Target, the divalent-cation tolerance protein CutA from a Planctomycetota bacterium: MTTEEHKEQRPTPAPGLAAAQAARLVCTSAPDEATAHRLARDLVQARLAACVQCVPGATSIYRWENAVEEAREVLLSIKTRQEQLEAIAAYLAREHPYDLPELVVLTPESLGAEYLAWLLAETET

Starting antibody Fv: VH: EVQLQQSGAELVRPGASVKLSCTASGFPLTLHNIHWVKQRPEQGLEWIGRINSYYGLTEYDPSFQGKATITADTSSNTAYLELSSLTSEDTAVYYCTRSDPRGDRLFLYWGQGTSVTVSS VL: DIQMTQSPASLSASVGETVTITCRASGNIDNKLAWYQQKQGKSPQLLVYNANNLEDGVPSRFSGSGSGTQYSLKINSLQPEDFGSYYCQHYNYRPPFTFGGGTKLEVK

The two are predicted to dock like this:
């Protein structure tokens, strides 16, 4: 029985796109814009993130302790790398006003190639 | 139902250490920070510190650095406050409380308090 | 670190009177302020959060107000059960989450 040689097929990237490598997106939220901006500035200043987008106007509907609750929130999208994830989680545990802040990690399929290079350079350990 | 059950009263000598417990029911300890608060007889409330038991991260008021040590055992759903090198200034009621997970209400749920008396 | 200055330290009043307790923060706390009531021998109970939100079950005669560094708790038409101690606490940004010194509200 021949083991078929696994051919690693690289997708042909769209012009100017690259595979993610270490790049990661981290989603979290804050109770207000002042909190969101403070967290965002801290993360960028510490080089834990290359960029943090803060998007106000979210309404979060969730179940907690057998009740459905509703809150207005500001969403944060943190552009970072895999190697910074542990430090980001520890930072949020310490500095976020929530005891259990949202922490969702996504791996993008691809990014603009120059954007990816910048993102990785700004988040180097 | 959310409850915080604290250990019983302590009578201790100066220079000793004491370890107080706070057992949570109705929620897992890993989802809420546990805070400790001191109240001396006929005195106000003092925030001692907190623990995030998921990450094992602690924070203290600077005046309690070296005096207080906060730990947690997530398997028993219990937080602890250890007080070292006890003096008469440590005679107080010690409360545990948990924070609200969304930050809207800081301390809604409190333990019943543990009285610590330091006497020679 | 933010310090909370609460006044008055004690207050005597009669049933039916209106009283006001104040807290000043040493820096902006962005309405992250709670008020607690404590009866003799009992744990503190949350009255107001985020400066002006009444916790469920708290009578409407209680109200919180203020912004920035200046905050107040007002109790309209005092009832016998309102006598006890009152504390403010900030929770803006990072610990320490310090309390005000307290106000003992006693019957005149």
């Amino acid at each position: 029985m021949t083991t078929e040689e696994h051919k690693e097929q690289r997708p042909t990237p769209a012009p100017g796109l690259a595979a993610a490598q270490a790049a990661r997106l981290v989603c979290t939220s804050a109770p207000d814009e002042a909190t969101a901006h403070r967290l965002a500035r801290d993360l960028v200043q510490a080089r834990l993130a290359a960029c943090v987008q803060c998007v106000p106007g979210a309404t979060s509907i969730y179940r907690w302790e057998n009740a459905v609750e509703e809150a207005r929130e500001v969403l944060l999208s943190i552009k970072t790398r895999q190697e910074q994830l542990e430090a980001i989680a520890a930072y949020l545990a310490r500095e976020h006003p929530y005891d259990l802040p949202e922490l969702v990690v996504l791996t993008p399929e691809s990014l603009g190639a120059e954007y990816l290079a910048w993102l990785l350079a700004e988040t180097e350990t | 139902e959310v409850q915080l059950q604290q250990s019983g009263a302590e009578l201790v000598r100066p220079g000793a250490s004491v370890k107080l417990s706070c057992t949570a029911s109705g929620f897992p300890l890993t989802l809420h920070n546990i805070h400790w608060v001191k109240q001396r007889p006929e005195q106000g409330l003092e925030w001692i510190g907190r623990i995030n038991s998921y990450y094992g991260l602690t924070e203290y008021d600077p005046s309690f650095q070296g005096k207080a040590t906060i730990t947690a055992d997530t398997s028993s759903n219990t937080a602890y406050l250890e007080l070292s090198s006890l003096t008469s200034e440590d005679t107080a009621v010690y409360y545990c409380t948990r924070s609200d997970p969304r930050g809207d209400r800081l301390f809604l749920y409190w333990g019943q308090g543990t009285s610590v008396t330091v006497s020679s | 670190d933010i310090q909370m200055t609460q006044s008055p330290a004690s207050l005597s009043a009669s049933v039916g009177e209106t009283v006001t307790i104040t807290c000043r923060a040493s820096g902006n706390i962005d309405n992250k302020l709670a008020w607690y009531q404590q009866k003799q021998g009992k744990s503190p109970q949350l009255l107001v959060y985020n400066a002006n939100n009444l916790e469920d079950g708290v009578p409407s005669r209680f109200s919180g107000s203020g912004s920035g560094t200046q905050y107040s708790l007002k109790i309209n038409s005092l009832q016998p059960e309102d006598f006890g101690s009152y504390y403010c606490q900030h929770y803006n940004y990072r610990p320490p989450f310090t309390f005000g010194g307290g106000t003992k509200l006693e019957v005149k």

The site combined an aromatic and acidic strand surface (target Y62, W64 and E73), a helix carrying R94 and E95, and the following loop from H96 to L100. Target D32 and R38 faced the light chain. At the start, heavy-chain N33, S99 and P101 hydrogen-bonded to target D99, while heavy-chain R98 and R102 formed salt bridges with target E65 and E73, respectively.

Residues are numbered sequentially along each chain, not by an antibody convention. All structures and effects on binding described here were inferred by computation, and none was measured.

## Candidate 1

Heavy-chain D100H/D104E was superior to the start by the score and became the running best. Heavy-chain D100 had grazed target D99, whereas the histidine made no stable contact. Heavy-chain E104, longer than the unengaged aspartate, just reached target P31 and P97, and neighbouring R105 gained hydrogen bonds to the backbone of target R94 and H96. Removing an acid near target D99 may have eased repulsion, but neither swap was tested alone.

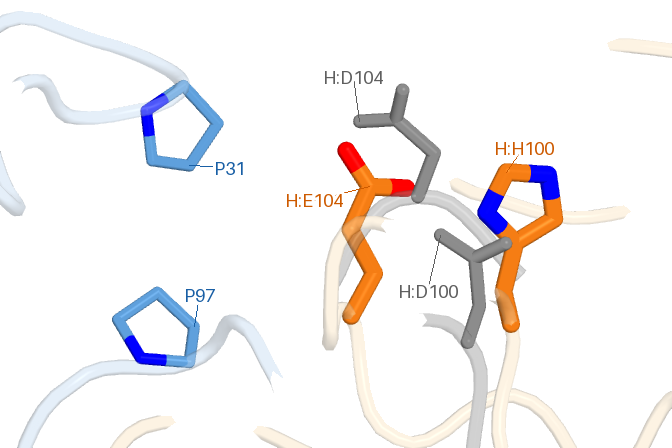
Heavy-chain D100H/D104E, with the old binder laid onto the new pose, old side chains in gray, new ones in orange and target P31 and P97 in blue. Throughout, dashed lines are the polar contacts of just the one model drawn; the text follows the consensus of the predictions, so the two can differ.

## Candidate 2

Heavy-chain R105H scored about level with the running best and was not kept. The arginine's hydrogen bonds to the target R94 and H96 backbone gave way to histidine packing against target P97, and heavy-chain L57 settled against target A93. The new packing may have offset the lost bonds.

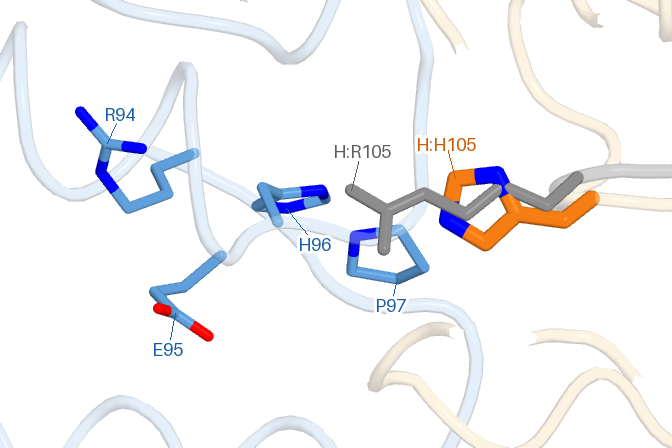
Heavy-chain R105H beside target R94, E95, H96 and P97.

## Candidate 3

A smaller residue at the same position, heavy-chain R105S, also left the score essentially unchanged, and the running best stood. Serine lost the same hydrogen bonds and only brushed target P97, while heavy-chain L57 again met target A93. The arginine's bonds therefore seemed dispensable in this version of the loop.

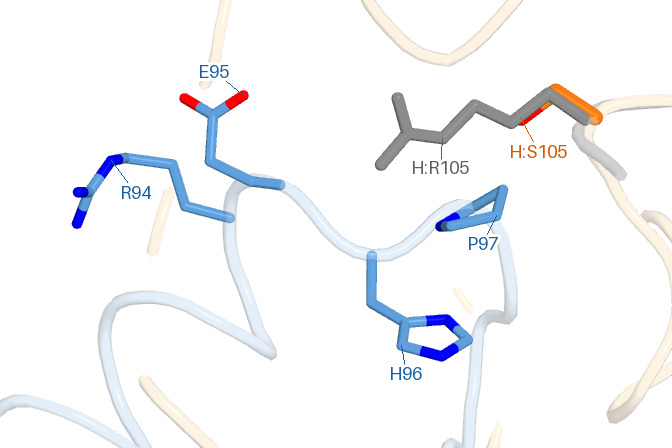
Heavy-chain R105S with target R94, E95, H96 and P97.

## Candidate 4

By the score, heavy-chain S99D was inferior to the running best, and it was dropped. Serine had hydrogen-bonded to target D99, and the swap replaced that donor with a negative charge close to the target's carboxylate. Repulsion was the likely cost. Heavy-chain R105 also lost its bond to the target R94 backbone.

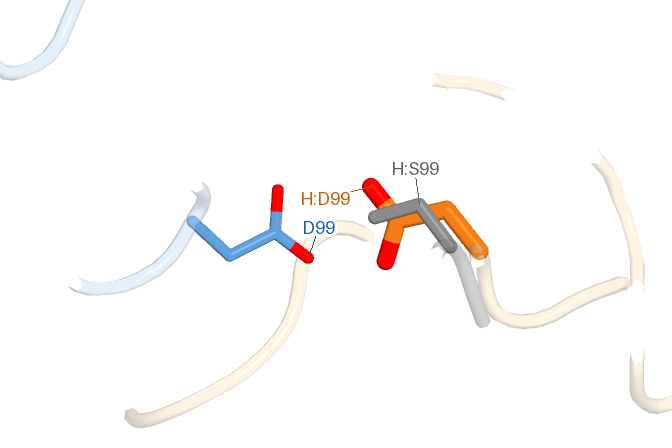
Heavy-chain S99D next to target D99.

## Candidate 5

Heavy-chain R98K with light-chain Y93L was comparable to the running best by the score, and neither swap was retained. The lysine traded arginine's salt bridge to target E65 for one to target D99 and lay against target W64. The leucine preserved tyrosine's packing with target R38 and added a backbone hydrogen bond to it.

Heavy-chain V2 also engaged target W64 and E65, but heavy-chain R105 lost its bonds to the target backbone. Gains and losses apparently balanced.

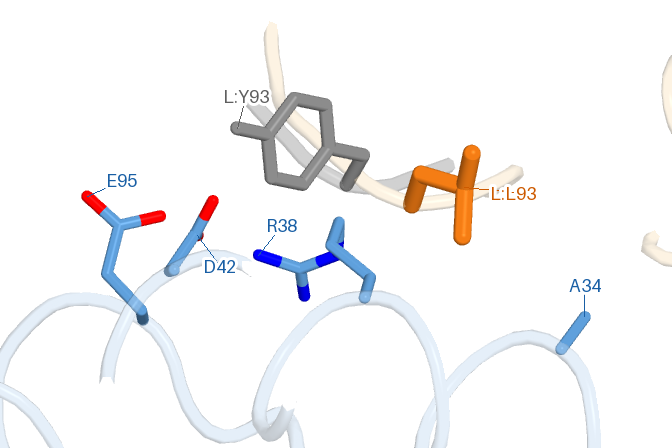
Light-chain Y93L with target A34, R38, D42 and E95.

## Candidate 6

The pair heavy-chain L57A/R102K proved inferior by the score and was set aside. Alanine gave up leucine's light contact with target A90, A93 and R94. Lysine still rested against target Y62 and Y98 and formed a salt bridge with E73, but lacked arginine's hydrogen bond to Y62. Either loss could have been responsible.

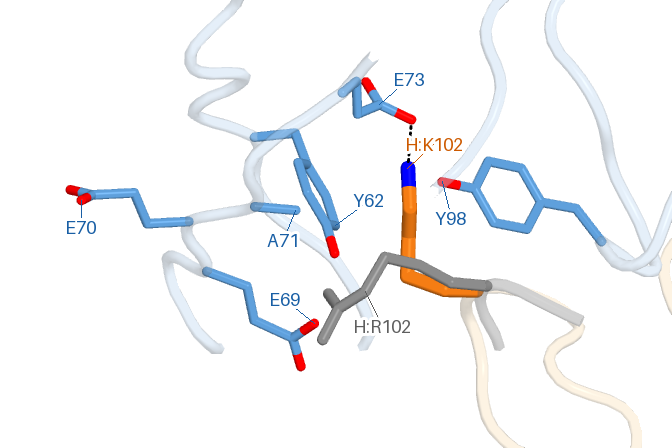
Heavy-chain R102K among target Y62, E69, E70, A71, E73 and Y98.

## Candidate 7

Combining heavy-chain P101I with light-chain Y93G gave a design superior by the score, which became the running best. Proline had packed against target W64. Isoleucine covered both W64 and L100 of the target and made a backbone-to-backbone hydrogen bond with target D99. Glycine retained only a trace of tyrosine's contact with target R38.

Heavy-chain H100 gained a hydrogen bond to target E69, while heavy-chain R105 lost its bonds to the target backbone. Fuller coverage of the hydrophobic patch was a plausible benefit, although the two swaps' contributions were not separated.

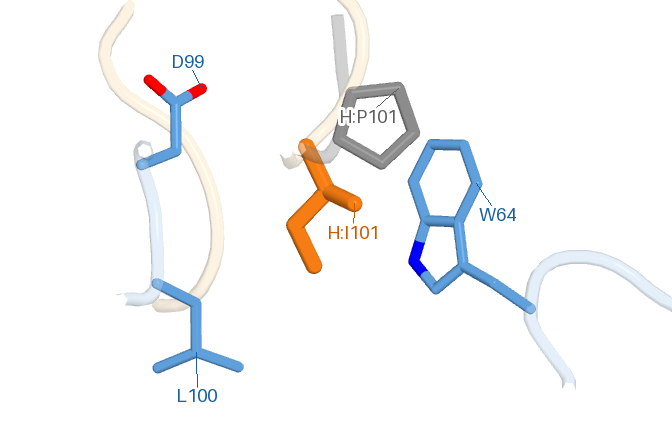
Heavy-chain P101I with target W64, D99 and L100.

## Candidate 8

Heavy-chain Y55L with light-chain N92Y was far inferior by the score and was discarded. In the running best, heavy-chain Y55 lay against target A93, and light-chain N92 had no lasting contact. The variant could not be placed reliably on the target, so there were no new contacts to explain the drop or assign it to either swap.

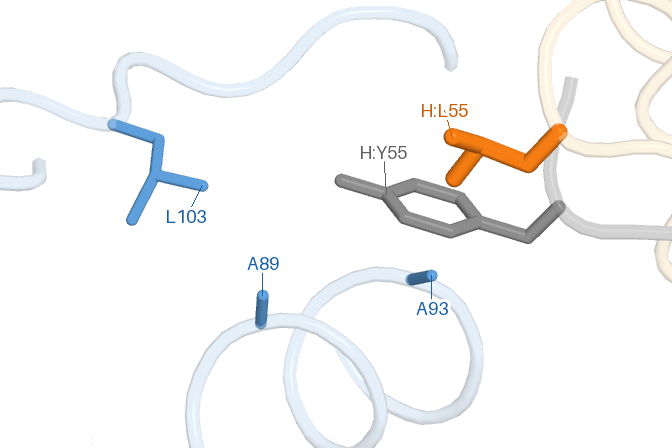
Heavy-chain Y55L with target A89, A93 and L103.

## Candidate 9

The score marked heavy-chain E59R/E104T as far inferior, leaving the running best in place. Heavy-chain E59 had only skimmed target R94, whereas arginine hydrogen-bonded to its backbone and formed a salt bridge with target E95. Threonine removed a like charge near target D32 but also lost glutamate's packing against target P31.

At target D99, a hydrogen bond from heavy-chain N33 appeared and one from H32 disappeared. Heavy-chain Y55 and L57 added packing with target A89 and R94, respectively. Much of this looked favorable, so the contacts did not account for so large a decline.

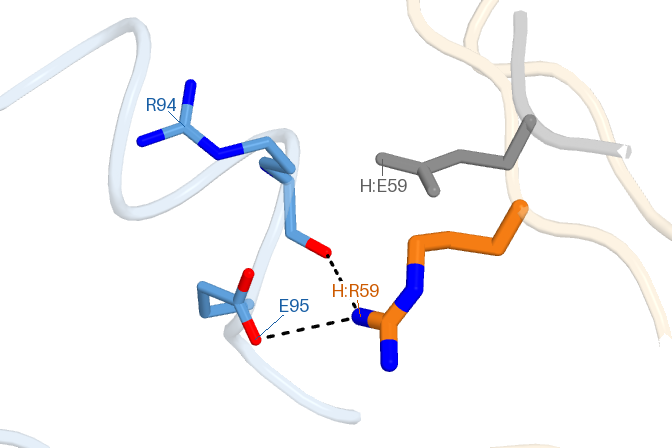
Heavy-chain E59R beside target R94 and E95.

## Candidate 10

Heavy-chain Y109W plus light-chain R94E was inferior by the score and went no further. Tryptophan lost tyrosine's hydrogen bond to target E65 and made only glancing contact with target W64 and E65. Light-chain R94 had packed against target E95 and formed a salt bridge with it, whereas glutamate put negative charge near target D42 and E95. The charge reversal was a likely liability, though the lost hydrogen bond may also have mattered.

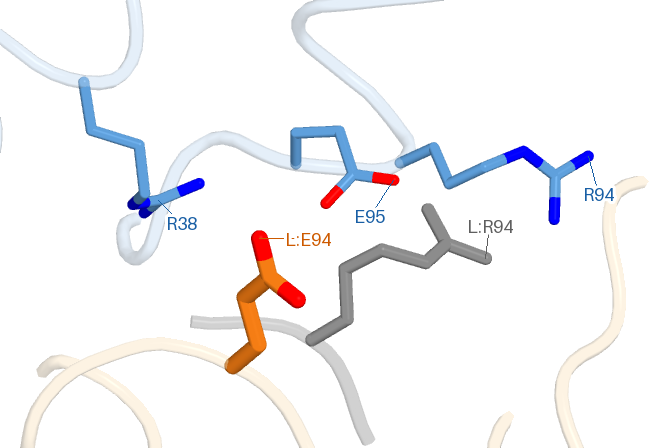
Light-chain R94E with target R38, R94 and E95.

## Candidate 11

Heavy-chain R105H, repeated on the current running best, was far inferior by the score and was rejected. The arginine had only marginal contact with target E69, yet the histidine variant yielded no dependable pose. The contacts offered no explanation. The same swap had been neutral before heavy-chain P101I and light-chain Y93G were adopted, which suggested that its tolerance depended on the surrounding loops.

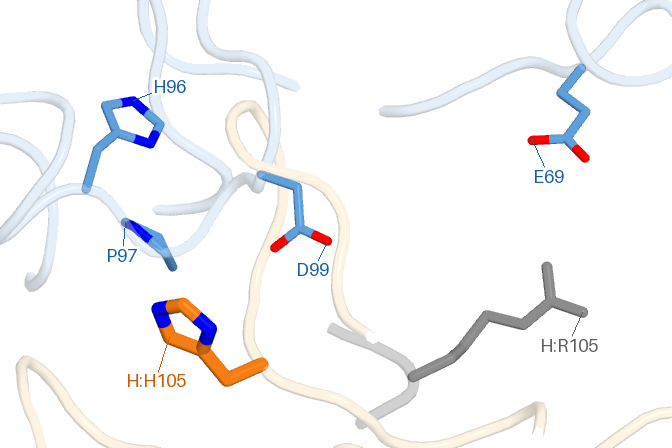
Heavy-chain R105H laid onto the earlier design's pose, with target E69, H96, P97 and D99.

## Candidate 12

With heavy-chain L57G, the design was inferior by the score, so leucine stayed. Its slight contacts with target A90, A93 and R94 vanished. Farther away, heavy-chain L31 lost its packing against target L100, and heavy-chain E104 no longer sat by target P31 and D32. Leucine may have helped seat the antibody against the helix, consistent with the decline in the earlier pair containing L57A.

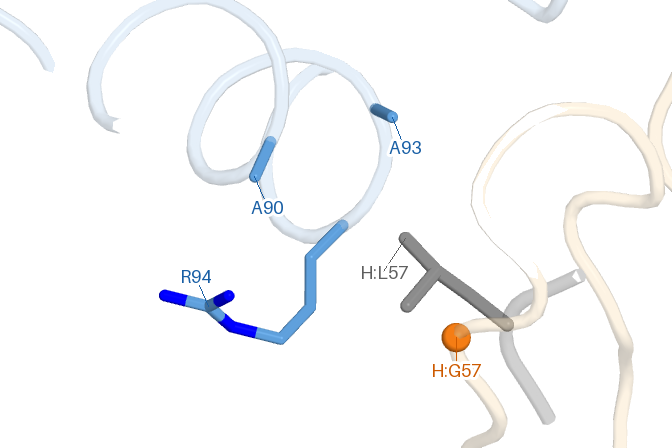
Heavy-chain L57G with target A90, A93 and R94.

## Candidate 13

Heavy-chain L106R was far superior by the score and became the running best. Neither leucine nor arginine made a persistent target contact. Elsewhere, heavy-chain N33 gained a hydrogen bond to target D99, and heavy-chain L57 and H100 packed against target R94 and E69, respectively.

The effect was probably indirect, perhaps through the shape of CDR-H3 or a more positive charge facing an acidic site. The same N33 and L57 contacts had appeared in candidate 9, so they alone did not explain the gain.

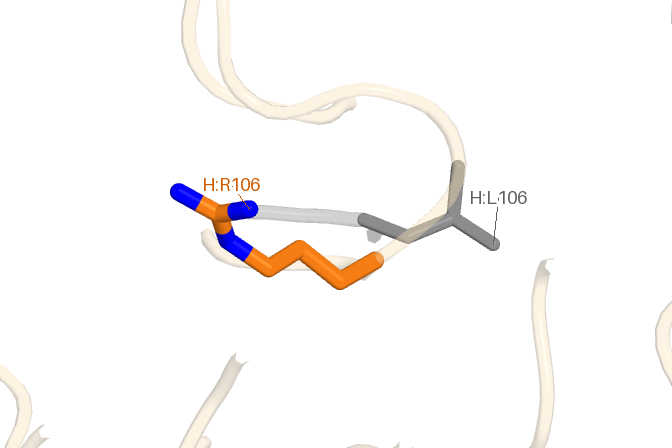
Heavy-chain L106R, with no target residue near enough to be drawn.

## Candidate 14

Heavy-chain S99K came out far inferior by the score and was not adopted. Serine had only lightly touched target D99, while lysine formed a salt bridge with it and hydrogen-bonded to the target P97 backbone. However, heavy-chain H32 lost its packing with target W64 and D99, and heavy-chain I101 lost its packing with that aspartate too. Since an acid had also fared poorly here, the position seemed to suit a small, neutral side chain that left room for its neighbours.

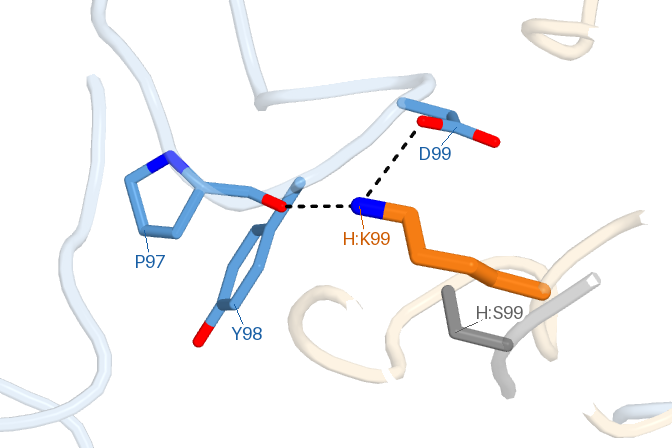
Heavy-chain S99K with target P97, Y98 and D99.

## The resulting design

Candidate 13 was the best overall: VH: EVQLQQSGAELVRPGASVKLSCTASGFPLTLHNIHWVKQRPEQGLEWIGRINSYYGLTEYDPSFQGKATITADTSSNTAYLELSSLTSEDTAVYYCTRSHIRGERRFLYWGQGTSVTVSS VL: DIQMTQSPASLSASVGETVTITCRASGNIDNKLAWYQQKQGKSPQLLVYNANNLEDGVPSRFSGSGSGTQYSLKINSLQPEDFGSYYCQHYNGRPPFTFGGGTKLEVK

It carried heavy-chain D100H/P101I/D104E/L106R and light-chain Y93G. It was far superior to the start by the score, and its interface was predicted with confidence.

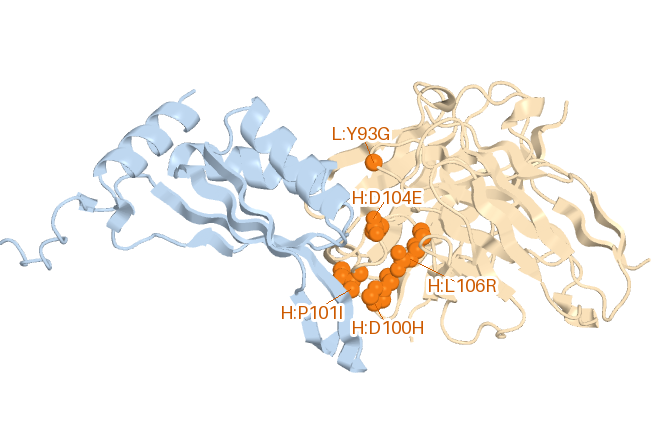
The whole final complex, with the target in pale blue, the binder in pale orange and side chains that differ from the start as orange spheres.

The predictions favored an interface centred on target D99 and the hydrophobic patch of W64 and L100. Heavy-chain H32, N33 and the I101 backbone supplied hydrogen bonds to the aspartate, while nonpolar heavy-chain L31 and I101 covered the patch. Along the target helix, the preferred designs kept an aromatic at heavy-chain 55 and leucine at 57.

Around this core, the predictions favored basic partners for the target's acids: heavy-chain R98 for E65, heavy-chain R102 for E73, light-chain K32 for D32 and light-chain R94 for E95. Heavy-chain R102 also lay against target Y62 and Y98, heavy-chain H100 bonded to target E69, and heavy-chain E104 packed against target P31 and P97. In the final loop, arginine was preferred at heavy-chain 105 and 106, the latter without steady target contact.

The predictions argued against either charge at heavy-chain 99, against shortening heavy-chain L57 and, less cleanly, against an acid at light-chain 94. They favored preserving the contacts around target D99 and W64 over adding a salt bridge at their expense.